# Side-chain changes in a minibinder against a putative lactoylglutathione lyase

The binder covers a surface of a putative lactoylglutathione lyase from Bifidobacterium where an alanine-rich helix lies beside a stretch of β-sheet, with acidic loop residues at the margins. It is a 64-residue minibinder that faces this surface with its first and third helices. All structures and outcomes here are computed predictions, and none has been tested by experiment.

Target: MIDHLTLHVRDVARSVAFYSAALEPLCYMVKAHHEPTLGLGARDGTAHADFYLSPAPGGACPPPTHIAFRARDRAQVRAFHRAALAAGGTDNGAPGPRPYHPGYYAAFVLDPDGNNIEAVTDWSHPVDPRGASDPGNPVPAMDRAAATAGATTES

Starting design: SEEYERAERLLRILFFAYKVTRYAKLSKEKQARILASAAEAYARTGDYTETFNRMLRAVRREAR

Predicted starting complex, target first:
Amino acid sequence: MIDHLTLHVRDVARSVAFYSAALEPLCYMVKAHHEPTLGLGARDGTAHADFYLSPAPGGACPPPTHIAFRARDRAQVRAFHRAALAAGGTDNGAPGPRPYHPGYYAAFVLDPDGNNIEAVTDWSHPVDPRGASDPGNPVPAMDRAAATAGATTES
Amino acid sequence: SEEYERAERLLRILFFAYKVTRYAKLSKEKQARILASAAEAYARTGDYTETFNRMLRAVRREAR
């Protein structure tokens, strides 16, 4: 289990403006500020931050990376996509099912530095069958072919 | 000193609020209100992280 991740960015305040809005539907908030680094984490009653933004060393931003955040349900995935676009992100895959994994539903947005940011939920695990009641969430098919139309951006 | 550290935290809040409101392209009037509200909230509570989160929520509200 990853305890925390640090993303190096060109401008921490720009990235905070983006991520505080984009991750709000996933219940993220600022948890820590240790200049020049700022930490975000889920609103879980703890002080724990698992996602840190730090200035790129020497001013050079590293190559773009991919980060996926767990969403509770499909509504959170859709809300993430809307919020991230409204915050100035670039669309990189509309909310939709992906055929690679049963119940996989995700959306993708590029952040201000070109990192591919994903929100994802997966109903294939035997945890809570009530999650399958979401009208936009097809019942996972152990014996069905890949999902249809929404697979323009895969993970 | 304790007073110096409090002043430094206020400056960090205002600096971030200024940059964030610019990136959100808020009007000058909305920017001024958010900066003033953040300064007042920090002076009242001394809660650095909560003031940061309050400012960011205000930016999201006004960026509509």
């Amino acid at each position: 289990m990853i305890d925390h991740l640090t993303l190096h960015v060109r401008d921490v305040a720009r990235s905070v403006a983006f991520y505080s809005a984009a991750l709000e539907p996933l219940c993220y908030m600022v948890k820590a500020h240790h200049e020049p680094t700022l930490g975000l984490g889920a609103r879980d009653g703890t002080a724990h931050a698992d996602f840190y933004l730090s200035p790129a060393p020497g001013g050079a931003c590293p190559p773009p990376t991919h980060i996926a955040f767990r969403a509770r349900d499909r509504a959170q995935v859709r809300a993430f996509h809307r919020a991230a676009l409204a915050a100035g992100g670039t669309d990189n895959g509309a909310p939709g099912p992906r055929p690679y994994h049963p119940g996989y539903y995700a959306a993708f947005v590029l952040d201000p530095d070109g990192n591919n940011i994903e929100a994802v939920t997966d109903w294939s695990h035997p945890v809570d069958p009530r999650g399958a009641s979401d009208p936009g969430n097809p019942v996972p098919a152990m014996d069905r072919a890949a999902a249809t139309a929404g697979a323009t951006t895969e993970s | 000193s304790e007073e110096y550290e409090r002043a430094e935290r206020l400056l960090r809040i205002l600096f971030f609020a200024y940059k964030v409101t610019r990136y959100a392209k808020l009007s000058k009037e909305k920017q001024a209100r958010i900066l003033a509200s953040a300064a007042e909230a920090y002076a009242r509570t001394g809660d650095y992280t909560e003031t940061f989160n309050r400012m960011l929520r205000a930016v999201r509200r006004e960026a509509r």

Helix 1 of the binder lies mainly along target residues D11 to A17. Helix 3 crosses the target's strand at M29 to H33 and reaches the target helix around S20. A script chooses the changes, and each mutant is made from, and compared with, the best design so far.

## Helix 1 between the target's D11 and H33

Y23→F is predicted to be severely damaging. In the starting design, the binder's Y23 rests against target residues D11, A13 and R14 and forms a hydrogen bond to D11. Phenylalanine keeps the ring but lacks the hydroxyl, and the mutant has no reliably placed complex. A likely reason is that a ring beside this carboxylate needs a polar group to pair with it. The starting design is retained.

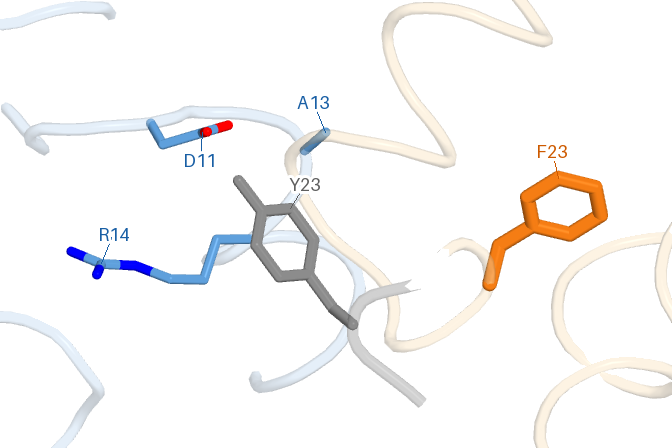
Y23→F overlaid on the earlier pose near target D11, A13 and R14, with the old side chain gray, the new one orange and target residues blue. Each close-up shows one of several predicted models, with close polar atoms joined by dashes; the text follows the consensus of the predictions, so the two can differ.

R12→H is predicted to be tolerated, ranking about level with the starting design. The binder's arginine lies against target H33, and histidine keeps this contact while also reaching target E35. Small contacts are gained and lost along helix 3. The arginine does not appear essential, but the change offers no advantage and is not kept.

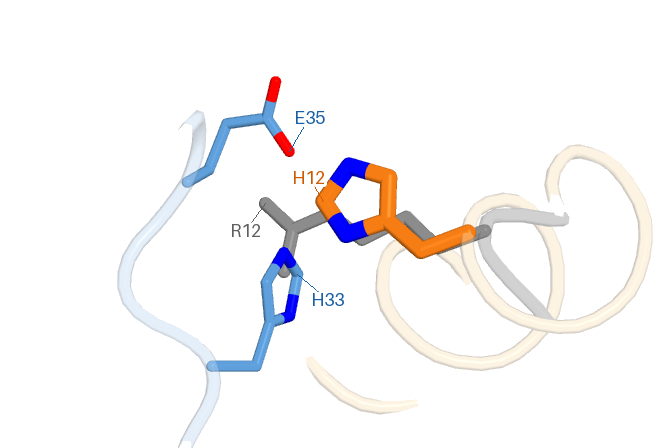
R12→H beside target H33 and E35.

F16→M gives a better predicted binder and becomes the best design so far. The binder's phenylalanine touches target V12, A13, V16 and H33, whereas methionine touches only A13. Elsewhere, the binder's R12 gains contact with target E35. The contacts alone do not explain the improvement, although a flexible hydrophobic chain may fit between the two proteins more easily than a rigid ring.

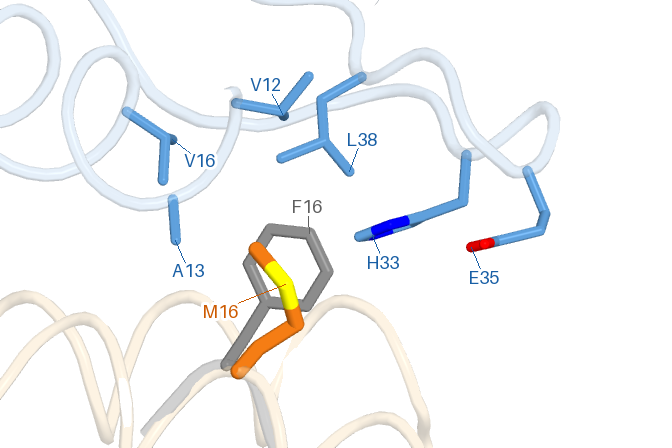
F16→M with target V12, A13, V16, H33, E35 and L38.

## The target's strand and the neighboring helix face

K19→L + F52→I ranks higher, and both changes are carried forward. In helix 1, leucine gives up the lysine's salt bridge to target D11 but still lies against A13. In helix 3, the phenylalanine spans target V30, H33 and L38, while isoleucine contacts only V30. The binder's Y48 now reaches target L38, and its T49 gains packing on the strand while losing a hydrogen bond to H33. A smaller residue at 52 may let its neighbors settle against the sheet, but the effects of the two changes cannot be separated.

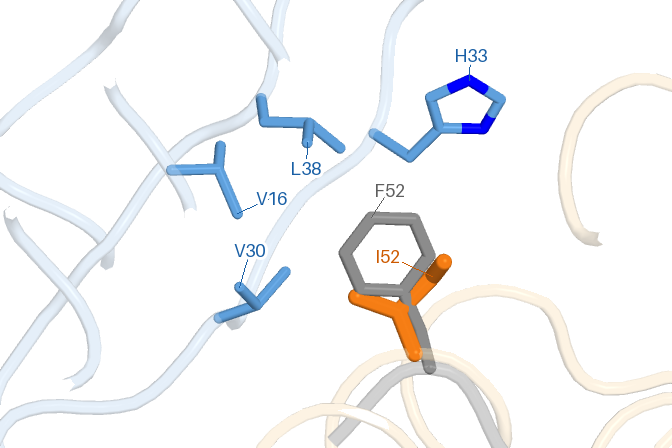
F52→I with target V16, V30, H33 and L38.

M16→L + T49→I is predicted to be advantageous, and this mutant becomes the best design so far. Leucine contacts target A13 just as methionine does. Isoleucine keeps the threonine's contacts with target V30 and A32 and adds K31, plausibly because an extra nonpolar carbon covers the strand better than a hydroxyl. The binder's Y48 gains a hydrogen bond to target H33, and its I52 now touches that histidine. Against these gains, Y48 leaves target L38 and the binder's R12 loses a salt bridge to E35. Neither change can be credited alone.

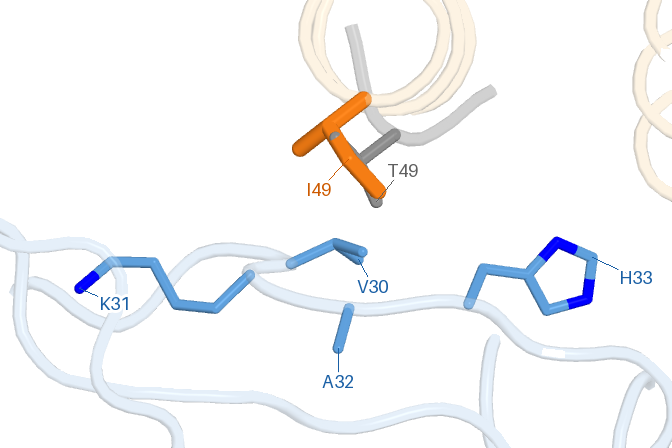
T49→I beside target V30, K31, A32 and H33.

R12→D + N53→P is a much poorer predicted binder and is discarded. The binder's R12 only grazes target E35, but its N53 lies against M29 and V30 and forms a hydrogen bond to the V30 backbone. The mutant adopts a different pose, in which its D12 pairs with target R43 and its P53 touches target A87. Proline cannot donate the asparagine's hydrogen bond and tends to distort a helix, while aspartate would bring a negative charge toward E35. Either could displace the binder.

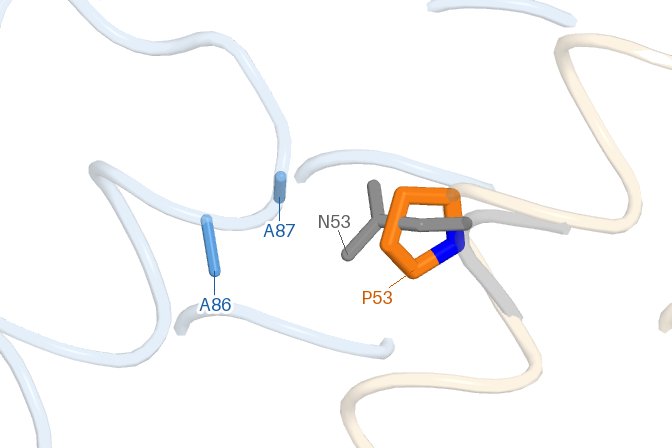
N53→P near target A86 and A87, with the old binder overlaid on the new pose.

## Contacts along the target's helix

Y23→F, now made in the updated design, ranks lower and is not kept. Here the phenylalanine stays against target D11, A13 and R14, and only the hydrogen bond to D11 disappears. This supports the inference that the hydroxyl is useful when an aromatic ring occupies this position. The penalty is smaller than in the starting design, perhaps because the rest of the interface now holds the pose better.

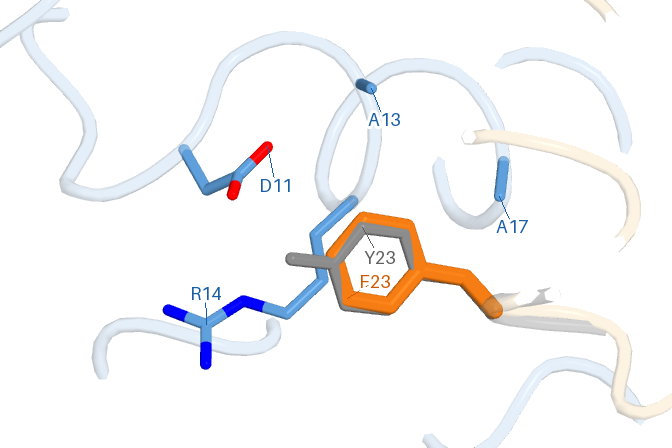
Y23→F with target D11, A13, R14 and A17.

L16→M + V20→Y + Y48→Q + R60→M is predicted to be highly damaging, so the best design so far stands. Before the changes, the binder's L16 touches target A13, and its V20 touches target V16 and A17. Its Y48 forms a hydrogen bond to target H33, and its R60 forms one to the backbone of target S20. The mutant yields no dependable pose. Methionine has already been accommodated at 16, so crowding by the tyrosine at 20 or loss of the polar contacts seems more likely, but no single cause is isolated.

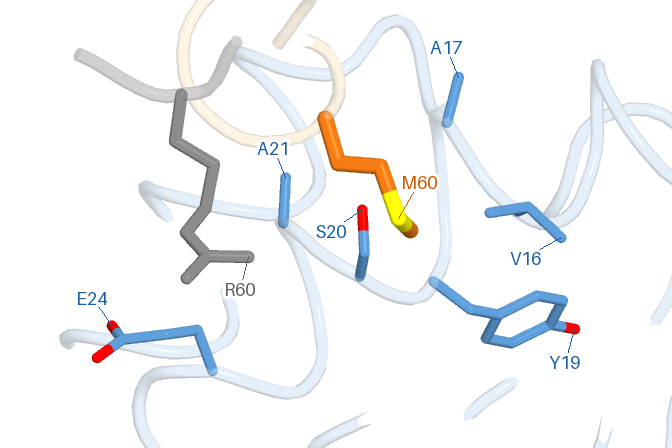
R60→M overlaid on the earlier pose, with target V16, A17, Y19, S20, A21 and E24.

L11→R + R12→S + Y23→A + A24→L is a better predicted binder, and all four changes are carried forward. The binder's L11 makes no consistent target contact, whereas arginine there forms a salt bridge with target E35. Serine at 12 only brushes target H33 and E35. Alanine at 23 loses the interaction with target D11 but still touches A13 and R14, and leucine at 24 makes a new contact with target A17.

Helix 1 also packs differently. The binder's L16 moves from target A13 to H33 and L38, its V20 moves from target V16 to A13, and its L19 leaves A13. The hydrogen bond to D11 is thus dispensable in this combination. Removing the whole ring may allow a fit that phenylalanine does not, or the new contacts may outweigh the loss.

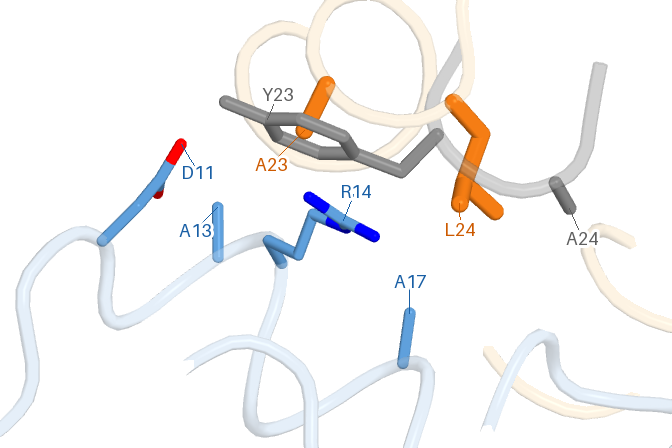
Y23→A and A24→L with target D11, A13, R14 and A17.

## The center of the interface and its margins

I52→Y + N53→S ranks far lower and is dropped. The binder's I52 sits against target V30 and H33, next to the hydrogen bond from N53 to the V30 backbone. The mutant cannot be placed on the target with confidence. Tyrosine may be too bulky for the space around 52, and serine may be too short to reach the strand, but the two effects are not distinguished.

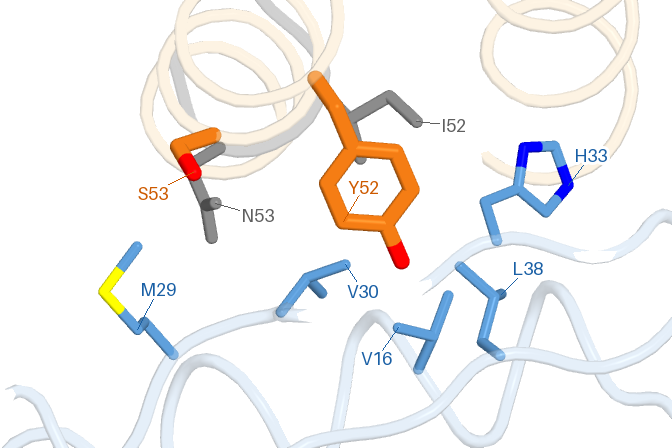
I52→Y and N53→S overlaid on the earlier pose, with target V16, M29, V30, H33 and L38.

R11→M + L16→Y + L24→V + N53→Q is also a far poorer predicted binder and is not adopted. No reliable pose emerges, so any explanation rests on the earlier contacts. Methionine cannot form the salt bridge to target E35, tyrosine adds bulk against target H33 and L38, and valine has less reach toward target A17. Glutamine lengthens the side chain that bonds to the V30 backbone. Any of these could contribute.

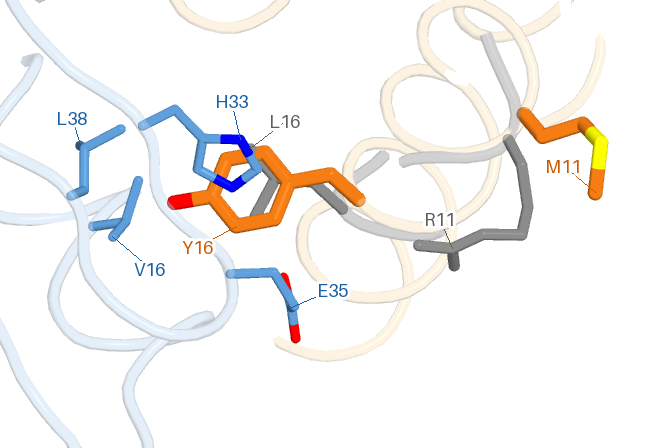
L16→Y and R11→M with target V16, H33, E35 and L38.

R60→I is predicted to be tolerated, with no clear gain, and arginine is retained. The binder's R60 forms a hydrogen bond to the backbone of target S20 and touches A21. Isoleucine replaces that bond with packing against S20 and A21, while the binder's S12 gains a hydrogen bond to target E35. These exchanges appear to be roughly neutral.

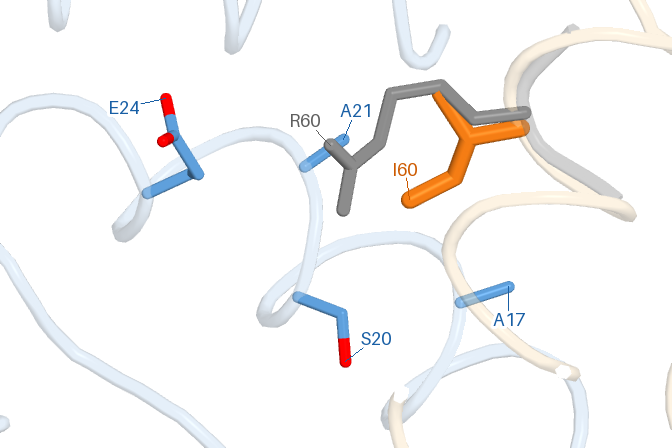
R60→I with target A17, S20, A21 and E24.

R60→S leaves the ranking essentially unchanged and is not kept either. Serine loses the hydrogen bond to target S20 and makes only marginal contact with A21. Because charged, hydrophobic and small polar residues fare alike, position 60 probably contributes little to predicted binding.

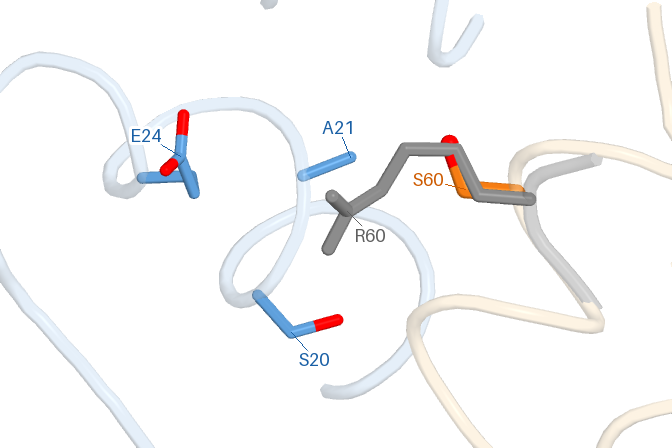
R60→S with target S20, A21 and E24.

N53→E is predicted to be strongly damaging, and asparagine stays. Glutamate still contacts target M29 and registers a hydrogen bond to the V30 backbone, but it no longer packs against V30. The pose shifts, and the binder's L16 loses target L38. A longer, charged side chain probably cannot meet the strand in the geometry that the short, neutral amide allows. This single change shows that keeping a hydrogen bond does not guarantee keeping the fit.

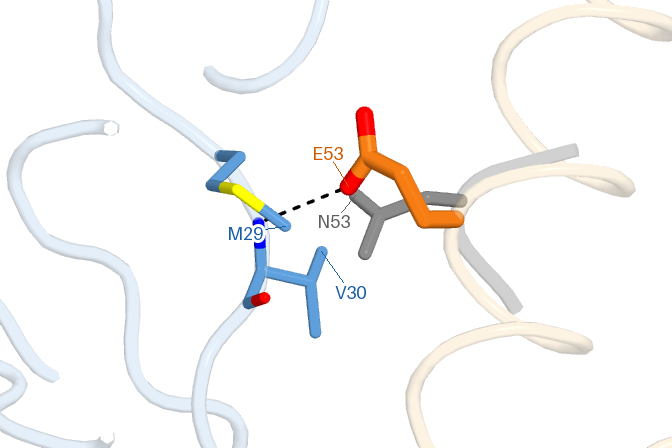
N53→E beside target M29 and V30.

With L16→N, the design ranks much lower, so leucine is retained. The binder's leucine packs against target H33 and L38, whereas asparagine scarcely reaches H33 and loses L38. The two side chains are similar in size, which suggests that this site needs hydrophobic character as well as a suitable shape.

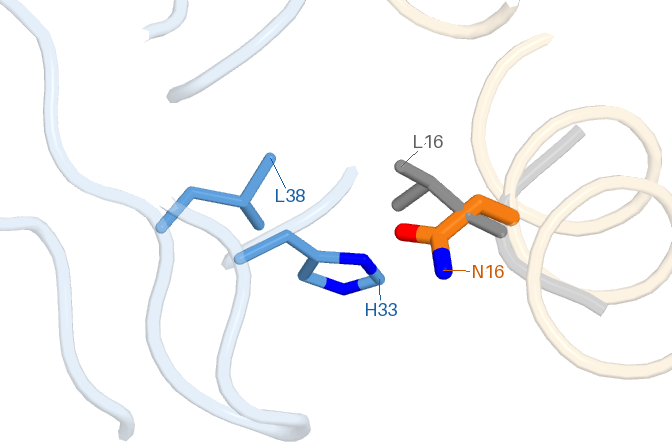
L16→N beside target H33 and L38.

F15→Y is predicted to be neutral and is not carried forward. Both rings make only glancing contact with target E35, and the added hydroxyl finds no partner on the target. Binder position 15 appears to be peripheral.

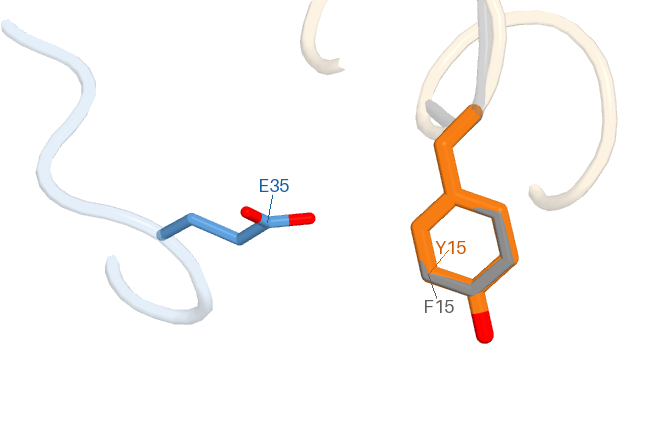
F15→Y beside target E35.

## The resulting interface

The best design overall carries L11→R + R12→S + F16→L + K19→L + Y23→A + A24→L + T49→I + F52→I. It ranks far higher than the starting design, and its interface is predicted with confidence.

Final design: SEEYERAERLRSILFLAYLVTRALKLSKEKQARILASAAEAYARTGDYIETINRMLRAVRREAR

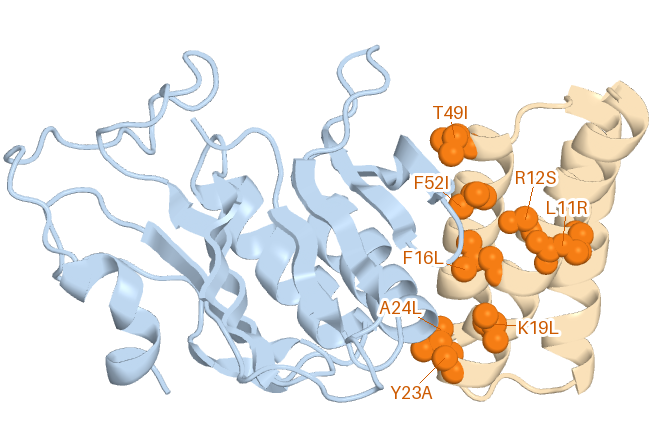
The final complex, with the target pale blue, the binder pale orange and side chains that differ from the start as orange spheres.

The predictions favor a center of medium-sized aliphatic side chains. Binder position 16 suits leucine against target H33 and L38; methionine also outranks the original phenylalanine, while asparagine is strongly disfavored. Isoleucines at 49 and 52 cover the target's V30 to H33, although each arrives with another change. Asparagine at 53 appears to anchor helix 3 to the backbone of target V30, and every mutant replacing it ranks far lower. The binder's Y48 bonds to target H33 and its L56 contacts target V16, but neither is tested alone.

Along helix 1, the favored combination sets V20, A23 and L24 against the target's A13, R14 and A17, and pairs the binder's R11 with target E35. Binder positions 12, 15 and 60 accept the single substitutions tried. The predictions argue against a polar amide at 16, glutamate at 53, and phenylalanine in place of tyrosine at 23 beside target D11. With less certainty, they also argue against bulky aromatic rings at 16, 20 and 52.